Side-chain replacements in a minibinder against a Leptospira hemerythrin-like protein

A proline in a loop marks the binding site on this hemerythrin-like domain-containing protein from Leptospira. It follows a leucine-rich helical stretch and precedes a pair of glutamates. The binder is a helical miniprotein of 63 residues. All structures and binding effects described here are computed, and only experiments could confirm them.

Target sequence: MQTQVYKKQNEVLKRLVIELIRILRTDSVTNRVSEVLDILATVNAKLNEHLMTESSLILLELLPEEKLLGEEFEFCTKLNRNELKNRFRQYITMWSLPSLILERPSSFVNDSNEQMDWLYIRLQCEIEHLFPILNNSFVVSEKIG

Starting binder: SEKEIIEAEAAKFGPELVETVYQAYEKLSAKRGVTFDEFMSLLKRSESFEDLVDNLLPFAKAR

Computed backbone of the complex, before any changes:
Amino acid sequence: MQTQVYKKQNEVLKRLVIELIRILRTDSVTNRVSEVLDILATVNAKLNEHLMTESSLILLELLPEEKLLGEEFEFCTKLNRNELKNRFRQYITMWSLPSLILERPSSFVNDSNEQMDWLYIRLQCEIEHLFPILNNSFVVSEKIG
Amino acid sequence: SEKEIIEAEAAKFGPELVETVYQAYEKLSAKRGVTFDEFMSLLKRSESFEDLVDNLLPFAKAR
């Protein structure tokens, strides 16, 4: 069932976000540029996978069963899945050159914290507003396995 | 067949999503009365899998 995969992806992304924030706050990013960029690439790949899983759950499990996304989920996320993917990709592209990070480390850290805060808030919104809908939607029909 | 046509169009999202898109049509047709023509129109307009979901959301609510 994709619901458990979705919840695990949320947990993994939150751990990566927290780890990156710790590095940005406690270490000189100029000494760890390659490592930070590798973590960001991993976050990007896992975010895209996560949003695809979310889309599949909505399409296969919520829409057919007359279960609709709550206004709270849409309010909390503000951006649709495509806009979030594009926003994060643009951020990664902007900082794709290590030399720019070395030249402007404070700007990179500020931008990175903004992106991680937005992502963390969205992941939390999933827990508060989407997870309950997924659980309630499938209690009767998903107890077969 | 409807399945072949839907799967051919869904290939634009990548081979891993083709079955998912067809399953969505099957479920929406059976449970919400979405017709083949309605689903194909939305599918063709969608630039990504996420676009398809966003396009189907308001349409399914109207059913």
């Amino acid at each position: 069932m994709q619901t458990q995969v979705y919840k695990k992806q949320n947990e993994v992304l939150k751990r990566l976000v927290i780890e990156l924030i710790r590095i940005l706050r406690t270490d000189s990013v100029t000494n760890r540029v390659s490592e930070v960029l590798d973590i960001l690439a991993t976050v990007n790949a896992k975010l895209n996978e996560h949003l695809m899983t979310e889309s599949s759950l909505i399409l296969l499990e919520l829409l057919p069963e007359e279960k609709l996304l709550g206004e709270e989920f849409e309010f909390c996320t503000k951006l649709n899945r495509n806009e979030l993917k594009n926003r994060f990709r643009q951020y990664i592209t902007m900082w794709s050159l290590p030399s720019l990070i070395l030249e402007r480390p404070s700007s990179f850290v500020n931008d990175s914290n903004e992106q991680m805060d937005w992502l963390y808030i969205r992941l939390q919104c999933e827990i508060e507003h989407l997870f309950p809908i997924l659980n309630n939607s499938f209690v009767v029909s998903e107890k077969i396995g | 067949s409807e399945k072949e046509i839907i799967e051919a169009e869904a290939a634009k999202f990548g081979p891993e999503l083709v079955e998912t898109v067809y399953q969505a049509y099957e479920k929406l047709s059976a449970k919400r009365g979405v017709t083949f023509d309605e689903f194909m129109s939305l599918l063709k307009r969608s630039e990504s899998f996420e676009d398809l979901v966003d396009n189907l959301l308001p349409f399914a609510k109207a059913r």

Each candidate is built from, and compared with, the best design so far, called the baseline. Replacements are always in the binder.

Given D54W, in helix 4, binding is expected to be essentially unaltered. The aspartate forms a salt bridge with target R81, whereas tryptophan lies against target T77 and R81. The new packing may offset the lost charge pair. The baseline keeps D54.

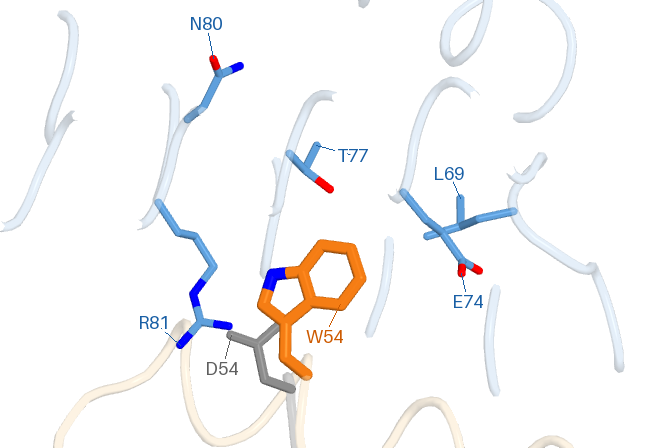
D54W near target T77, N80 and R81, with the old side chain in gray, the new one in orange and target residues in blue. Here and below, any dashes link polar atoms that lie close in one sampled model; some don't hold up in repeat predictions, and the text doesn't count them.

The L28F variant's predicted affinity is maintained. Either side chain reaches from helix 2 to target L63 and P64. Binder R32 gains hydrogen bonds to the backbone of target P64 and E65 without evident benefit, and L28 stays.

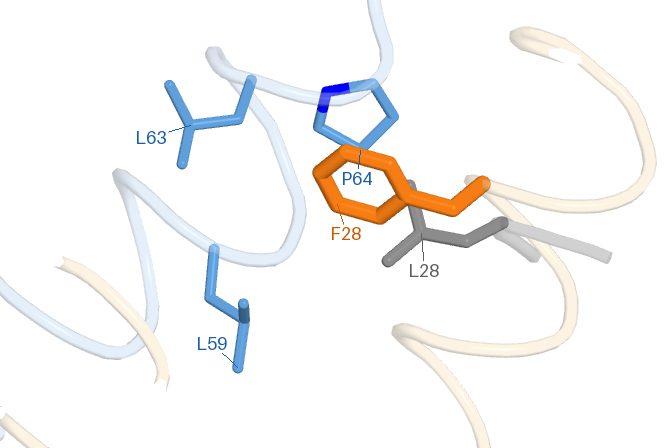
L28F with target L59, L63 and P64.

The short version for L57I: likely better binding. Leucine at this helix 4 position touches target L63, while isoleucine meets target I58 and F73, and binder D54 gains contact with target N80. Branching nearer the backbone seems to suit this hydrophobic patch. This candidate becomes the baseline.

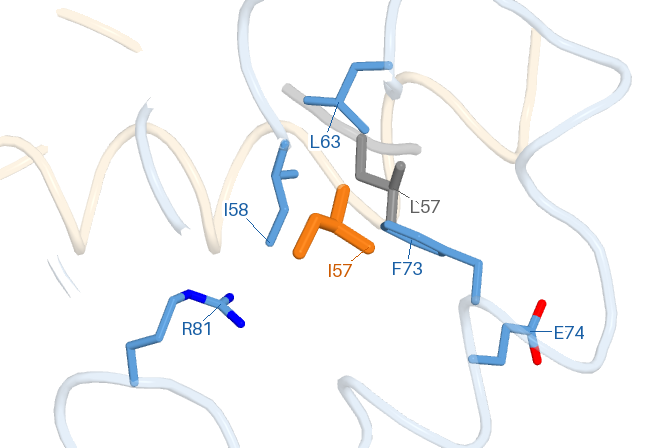
L57I with target I58, L63 and F73.

Where R32N is made, in helix 2, predicted affinity slips. Arginine hydrogen-bonds to the backbone of target L63 and rests against target P64 and E66. Asparagine keeps only the P64 contact, probably for lack of reach, and binder D54 parts from target N80. The replacement is dropped.

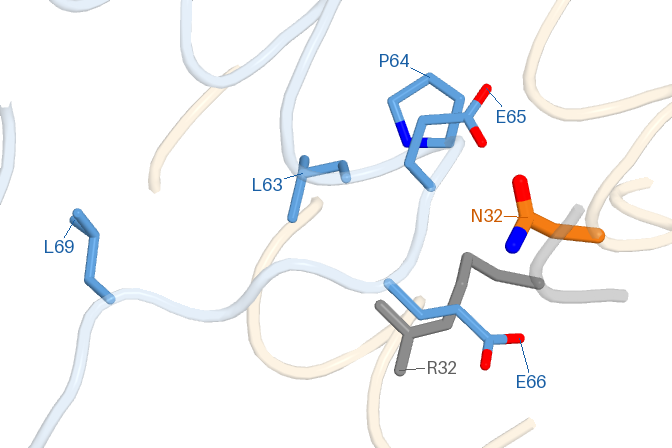
R32N with target L63, P64 and E66.

Given D54H, the expected binding is diminished. Histidine makes no lasting contact, giving up both the salt bridge to target R81 and the packing against target N80. Binder D51 also loses its hydrogen bond to target N82. Unlike tryptophan, histidine appears to offer nothing in exchange, and D54 remains.

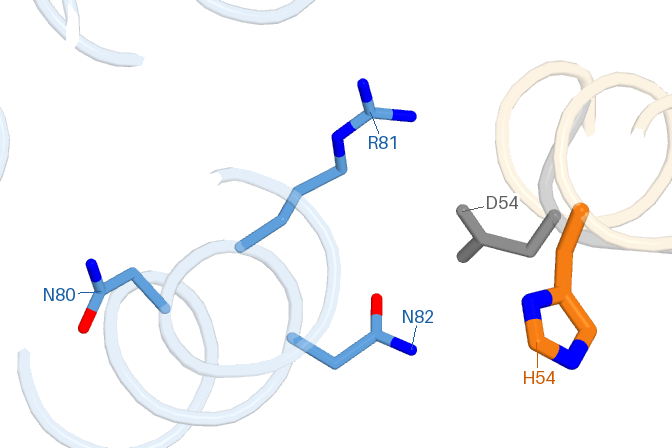
D54H with target N80, R81 and N82.

The A24M variant's computed affinity decreases sharply. Alanine in helix 2 sits against target L59, and there may be no room for a longer side chain. The methionine complex cannot be modelled reliably, so crowding is only an inference. The baseline is unchanged.

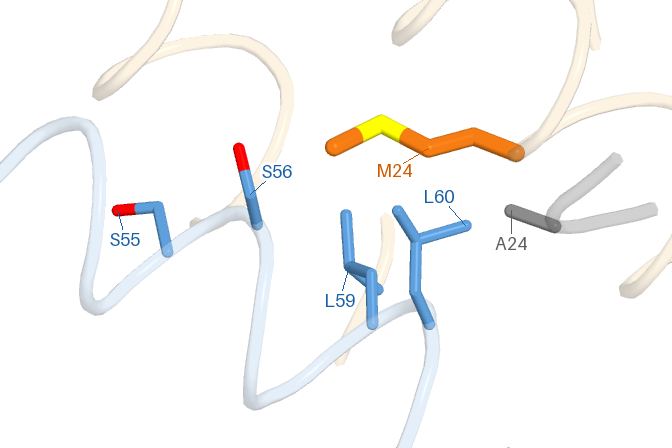
A24M with target S56, L59 and L60.

In short, K31V with R32Y likely gives much worse binding. Valine, in helix 2, touches target P64 and E66 but cannot form lysine's salt bridge to target E65. Tyrosine keeps the backbone hydrogen bond to target L63 and packs there instead of on P64 and E66. Binder S48 gains a hydrogen bond to target N82, but binder K27, D51 and D54 lose contacts with target L60, N82 and N80, respectively. The cost cannot be assigned to either replacement, and neither is kept.

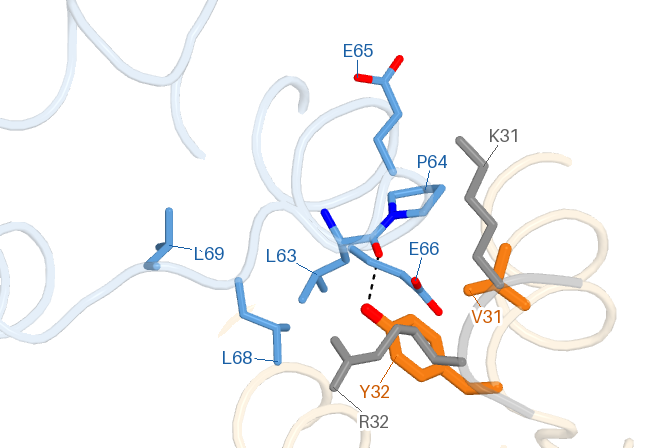
K31V and R32Y with target L63, P64, E65 and E66.

Where R32A and A60Y are made together, modelled affinity is preserved. Alanine 32 only grazes the target loop and loses the hydrogen bond to the target L63 backbone. Position 60 in helix 4, previously just touching L63, now supplies such a bond and also contacts target E66 and L68, so tyrosine may be standing in for arginine. Binder E47 and S48 take over from D51 in bonding to target N82, while binder I57 leaves target I58 and F73. The pair is not carried forward.

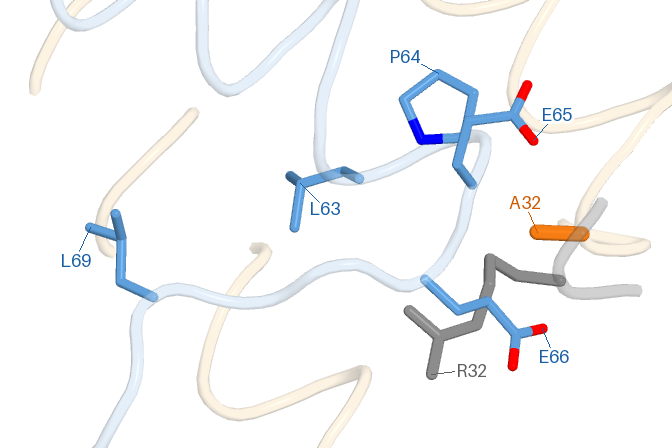
R32A with target L63, P64 and E66.

Given E50L and D51E, both in helix 4, binding is expected to improve. Position 50 trades a salt bridge with target K85 for packing against target L51, M52, R81, N82 and K85. Position 51 loses its hydrogen bond to target N82 and has no stable partner, while binder D54 gains a bond to that residue's backbone. Leucine plausibly suits the nonpolar side chains and the aliphatic stems of arginine and lysine, although its effect is not isolated. Both replacements enter the baseline.

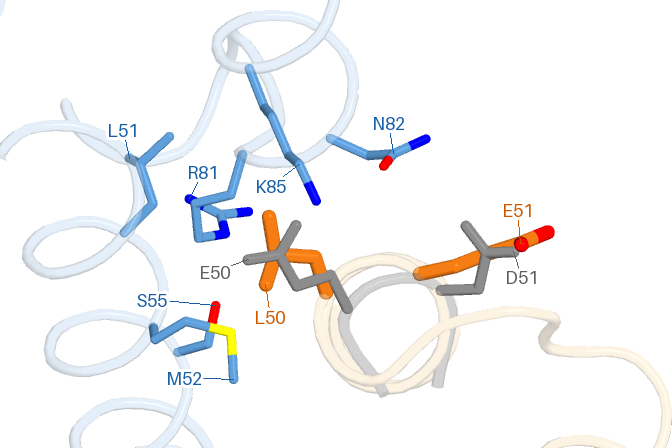
E50L and D51E with target L51, M52, R81, N82 and K85.

The D54S variant's predicted affinity decreases greatly. In this baseline, aspartate combines its salt bridge to target R81 with backbone hydrogen bonds to target R81 and N82 and contact with N80. Serine, short and uncharged, only brushes R81 and seems unable to sustain that network. Binder I57 also loses target F73, though binder K31 adds packing against target E65. D54 is retained.

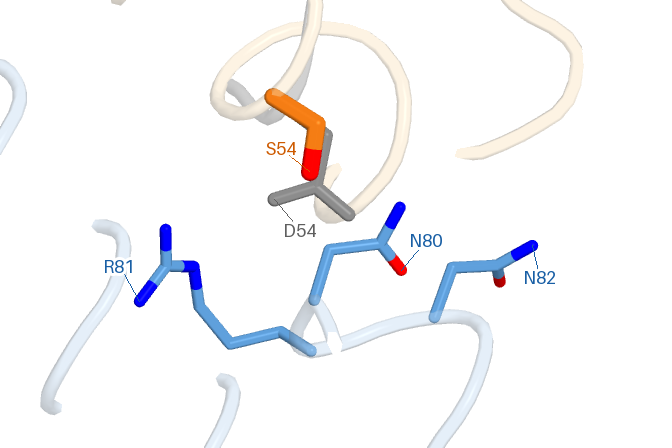
D54S with target N80, R81 and N82.

The short version for R32G: likely far worse binding. Glycine holds none of arginine's contacts with target L63, P64 and E66, and binder K27 no longer leans on target L60. Nothing replaces the backbone hydrogen bond, and glycine may also loosen the helix. R32 stays.

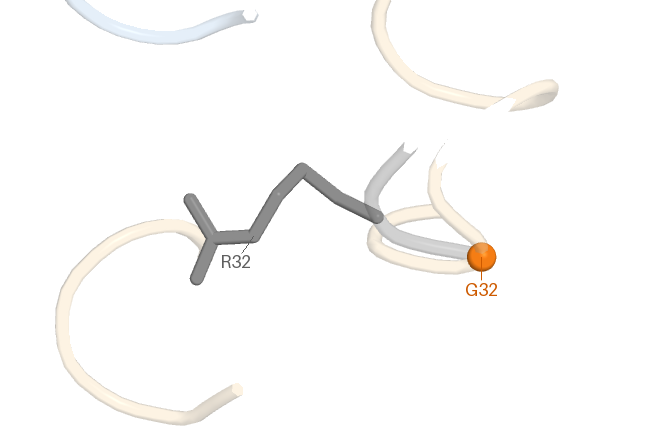
R32G, with the old binder laid onto the new pose and no target residue close enough to draw.

Where K31I and S48N are made, computed affinity slips. Isoleucine still touches target P64 but forfeits the salt bridge to target E65. In a binder loop, asparagine 48 hydrogen-bonds to target N82, which serine scarcely reaches. Binder K27 and I57 lose their packing against target L60 and F73, respectively. The missing charge pair is a plausible but unproven cause, and both replacements are set aside.

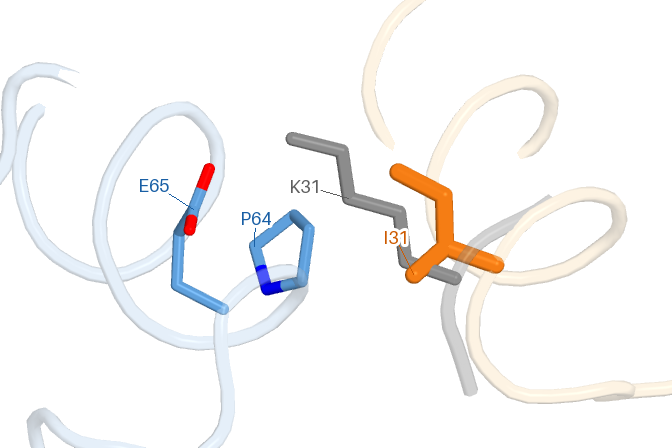
K31I with target P64 and E65.

Given L50M, expected binding is about the same. Methionine retains target L51, M52 and R81 but not N82 or K85, suggesting that the shared hydrophobic contacts matter most. The baseline keeps leucine.

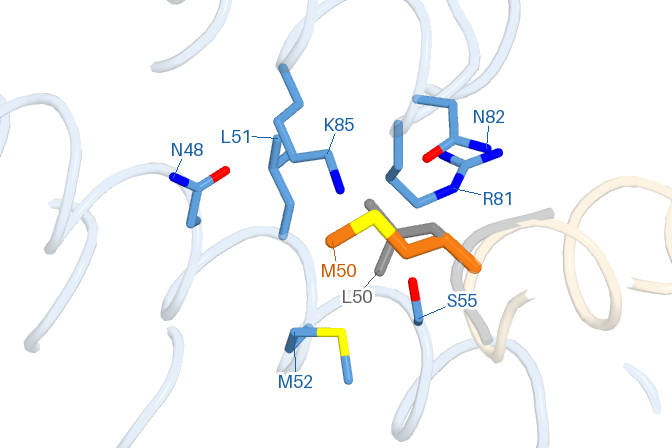
L50M with target L51, M52, R81, N82 and K85.

With T20F and K31Y together, predicted affinity decreases steeply. Threonine in helix 2 contacts target L60, while phenylalanine spreads over target S56, L59 and L60. Tyrosine lies against target E65, without lysine's salt bridge or its contact with target P64, and binder L17 loses target M52. Bulk at position 20, lost charge at 31, or both could be responsible. Neither replacement is kept.

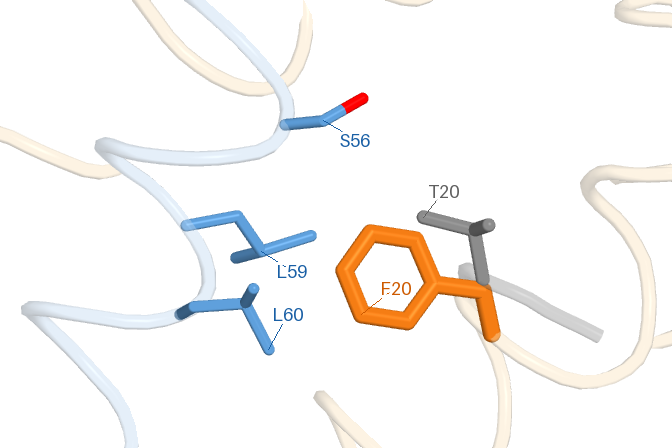
T20F with target S56, L59 and L60.

In brief, A24G likely gives better binding. Alanine rests on target L59, whereas glycine only skims L59 and L60. The contacts alone do not explain the gain, but together with A24M it suggests that space is tight between helix 2 and the target. This candidate becomes the baseline.

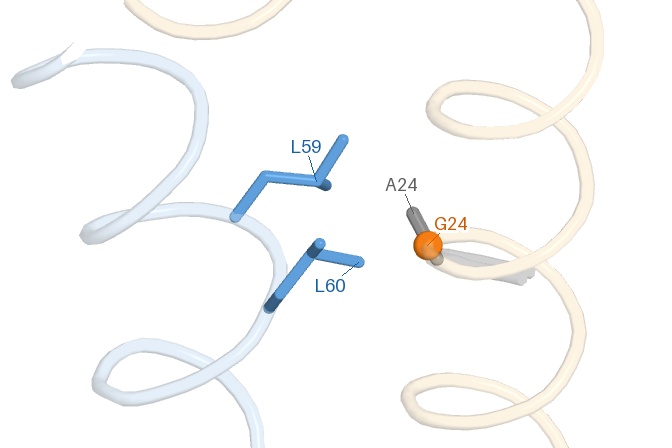
A24G with target L59 and L60.

Where K61Y is made, in helix 4, modelled affinity is preserved. Lysine lies against target L69 and E74 and forms a salt bridge with the latter. Tyrosine instead hydrogen-bonds to the target L69 backbone, apparently an even exchange. K61 stays.

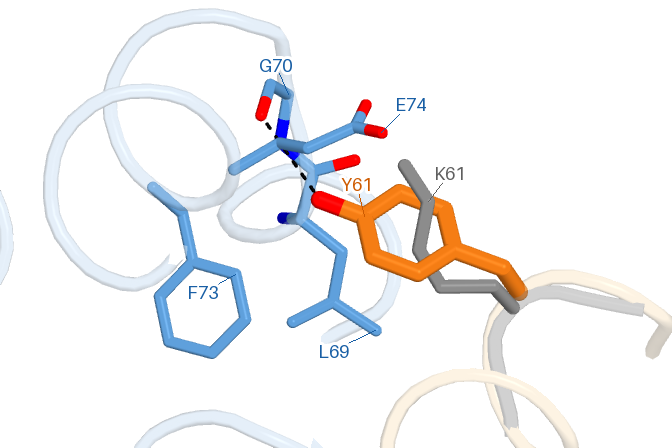
K61Y with target L69, F73 and E74.

The best design overall carries A24G, E50L, D51E and L57I. It is predicted to bind far better than the start, and its interface is modelled with confidence.

Final binder: SEKEIIEAEAAKFGPELVETVYQGYEKLSAKRGVTFDEFMSLLKRSESFLELVDNLIPFAKAR

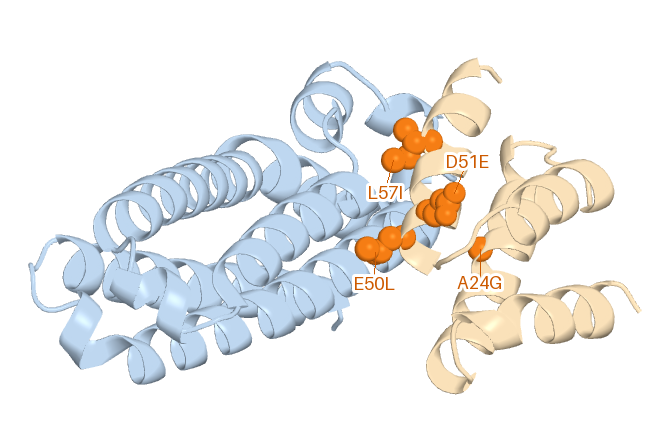
The final complex, with the target in pale blue, the binder in pale orange and side chains that differ from the start as orange spheres.

The predictions favor a binder that covers the target's hydrophobic helical surface and secures its borders with polar contacts. On binder helix 4, F49 and V53, neither varied here, cover the area around target S55 and L59. Isoleucine is preferred to leucine at 57, facing target I58 and F73, and leucine or methionine suits 50, at least alongside binder E51. Aspartate at 54 engages target R81 and the nearby backbone. Tryptophan is tolerated there in the starting design, but histidine and serine are disfavored in later baselines.

On binder helix 2, the predictions favor glycine at 24, leucine or phenylalanine at 28, and arginine at 32 to reach the backbone of target L63. Lysine at 31, opposite target E65, appears worth keeping, although that evidence comes only from paired replacements. They argue against bulk at 24, possibly also at 20, and against shortening residue 32 unless another side chain takes over its hold on the target.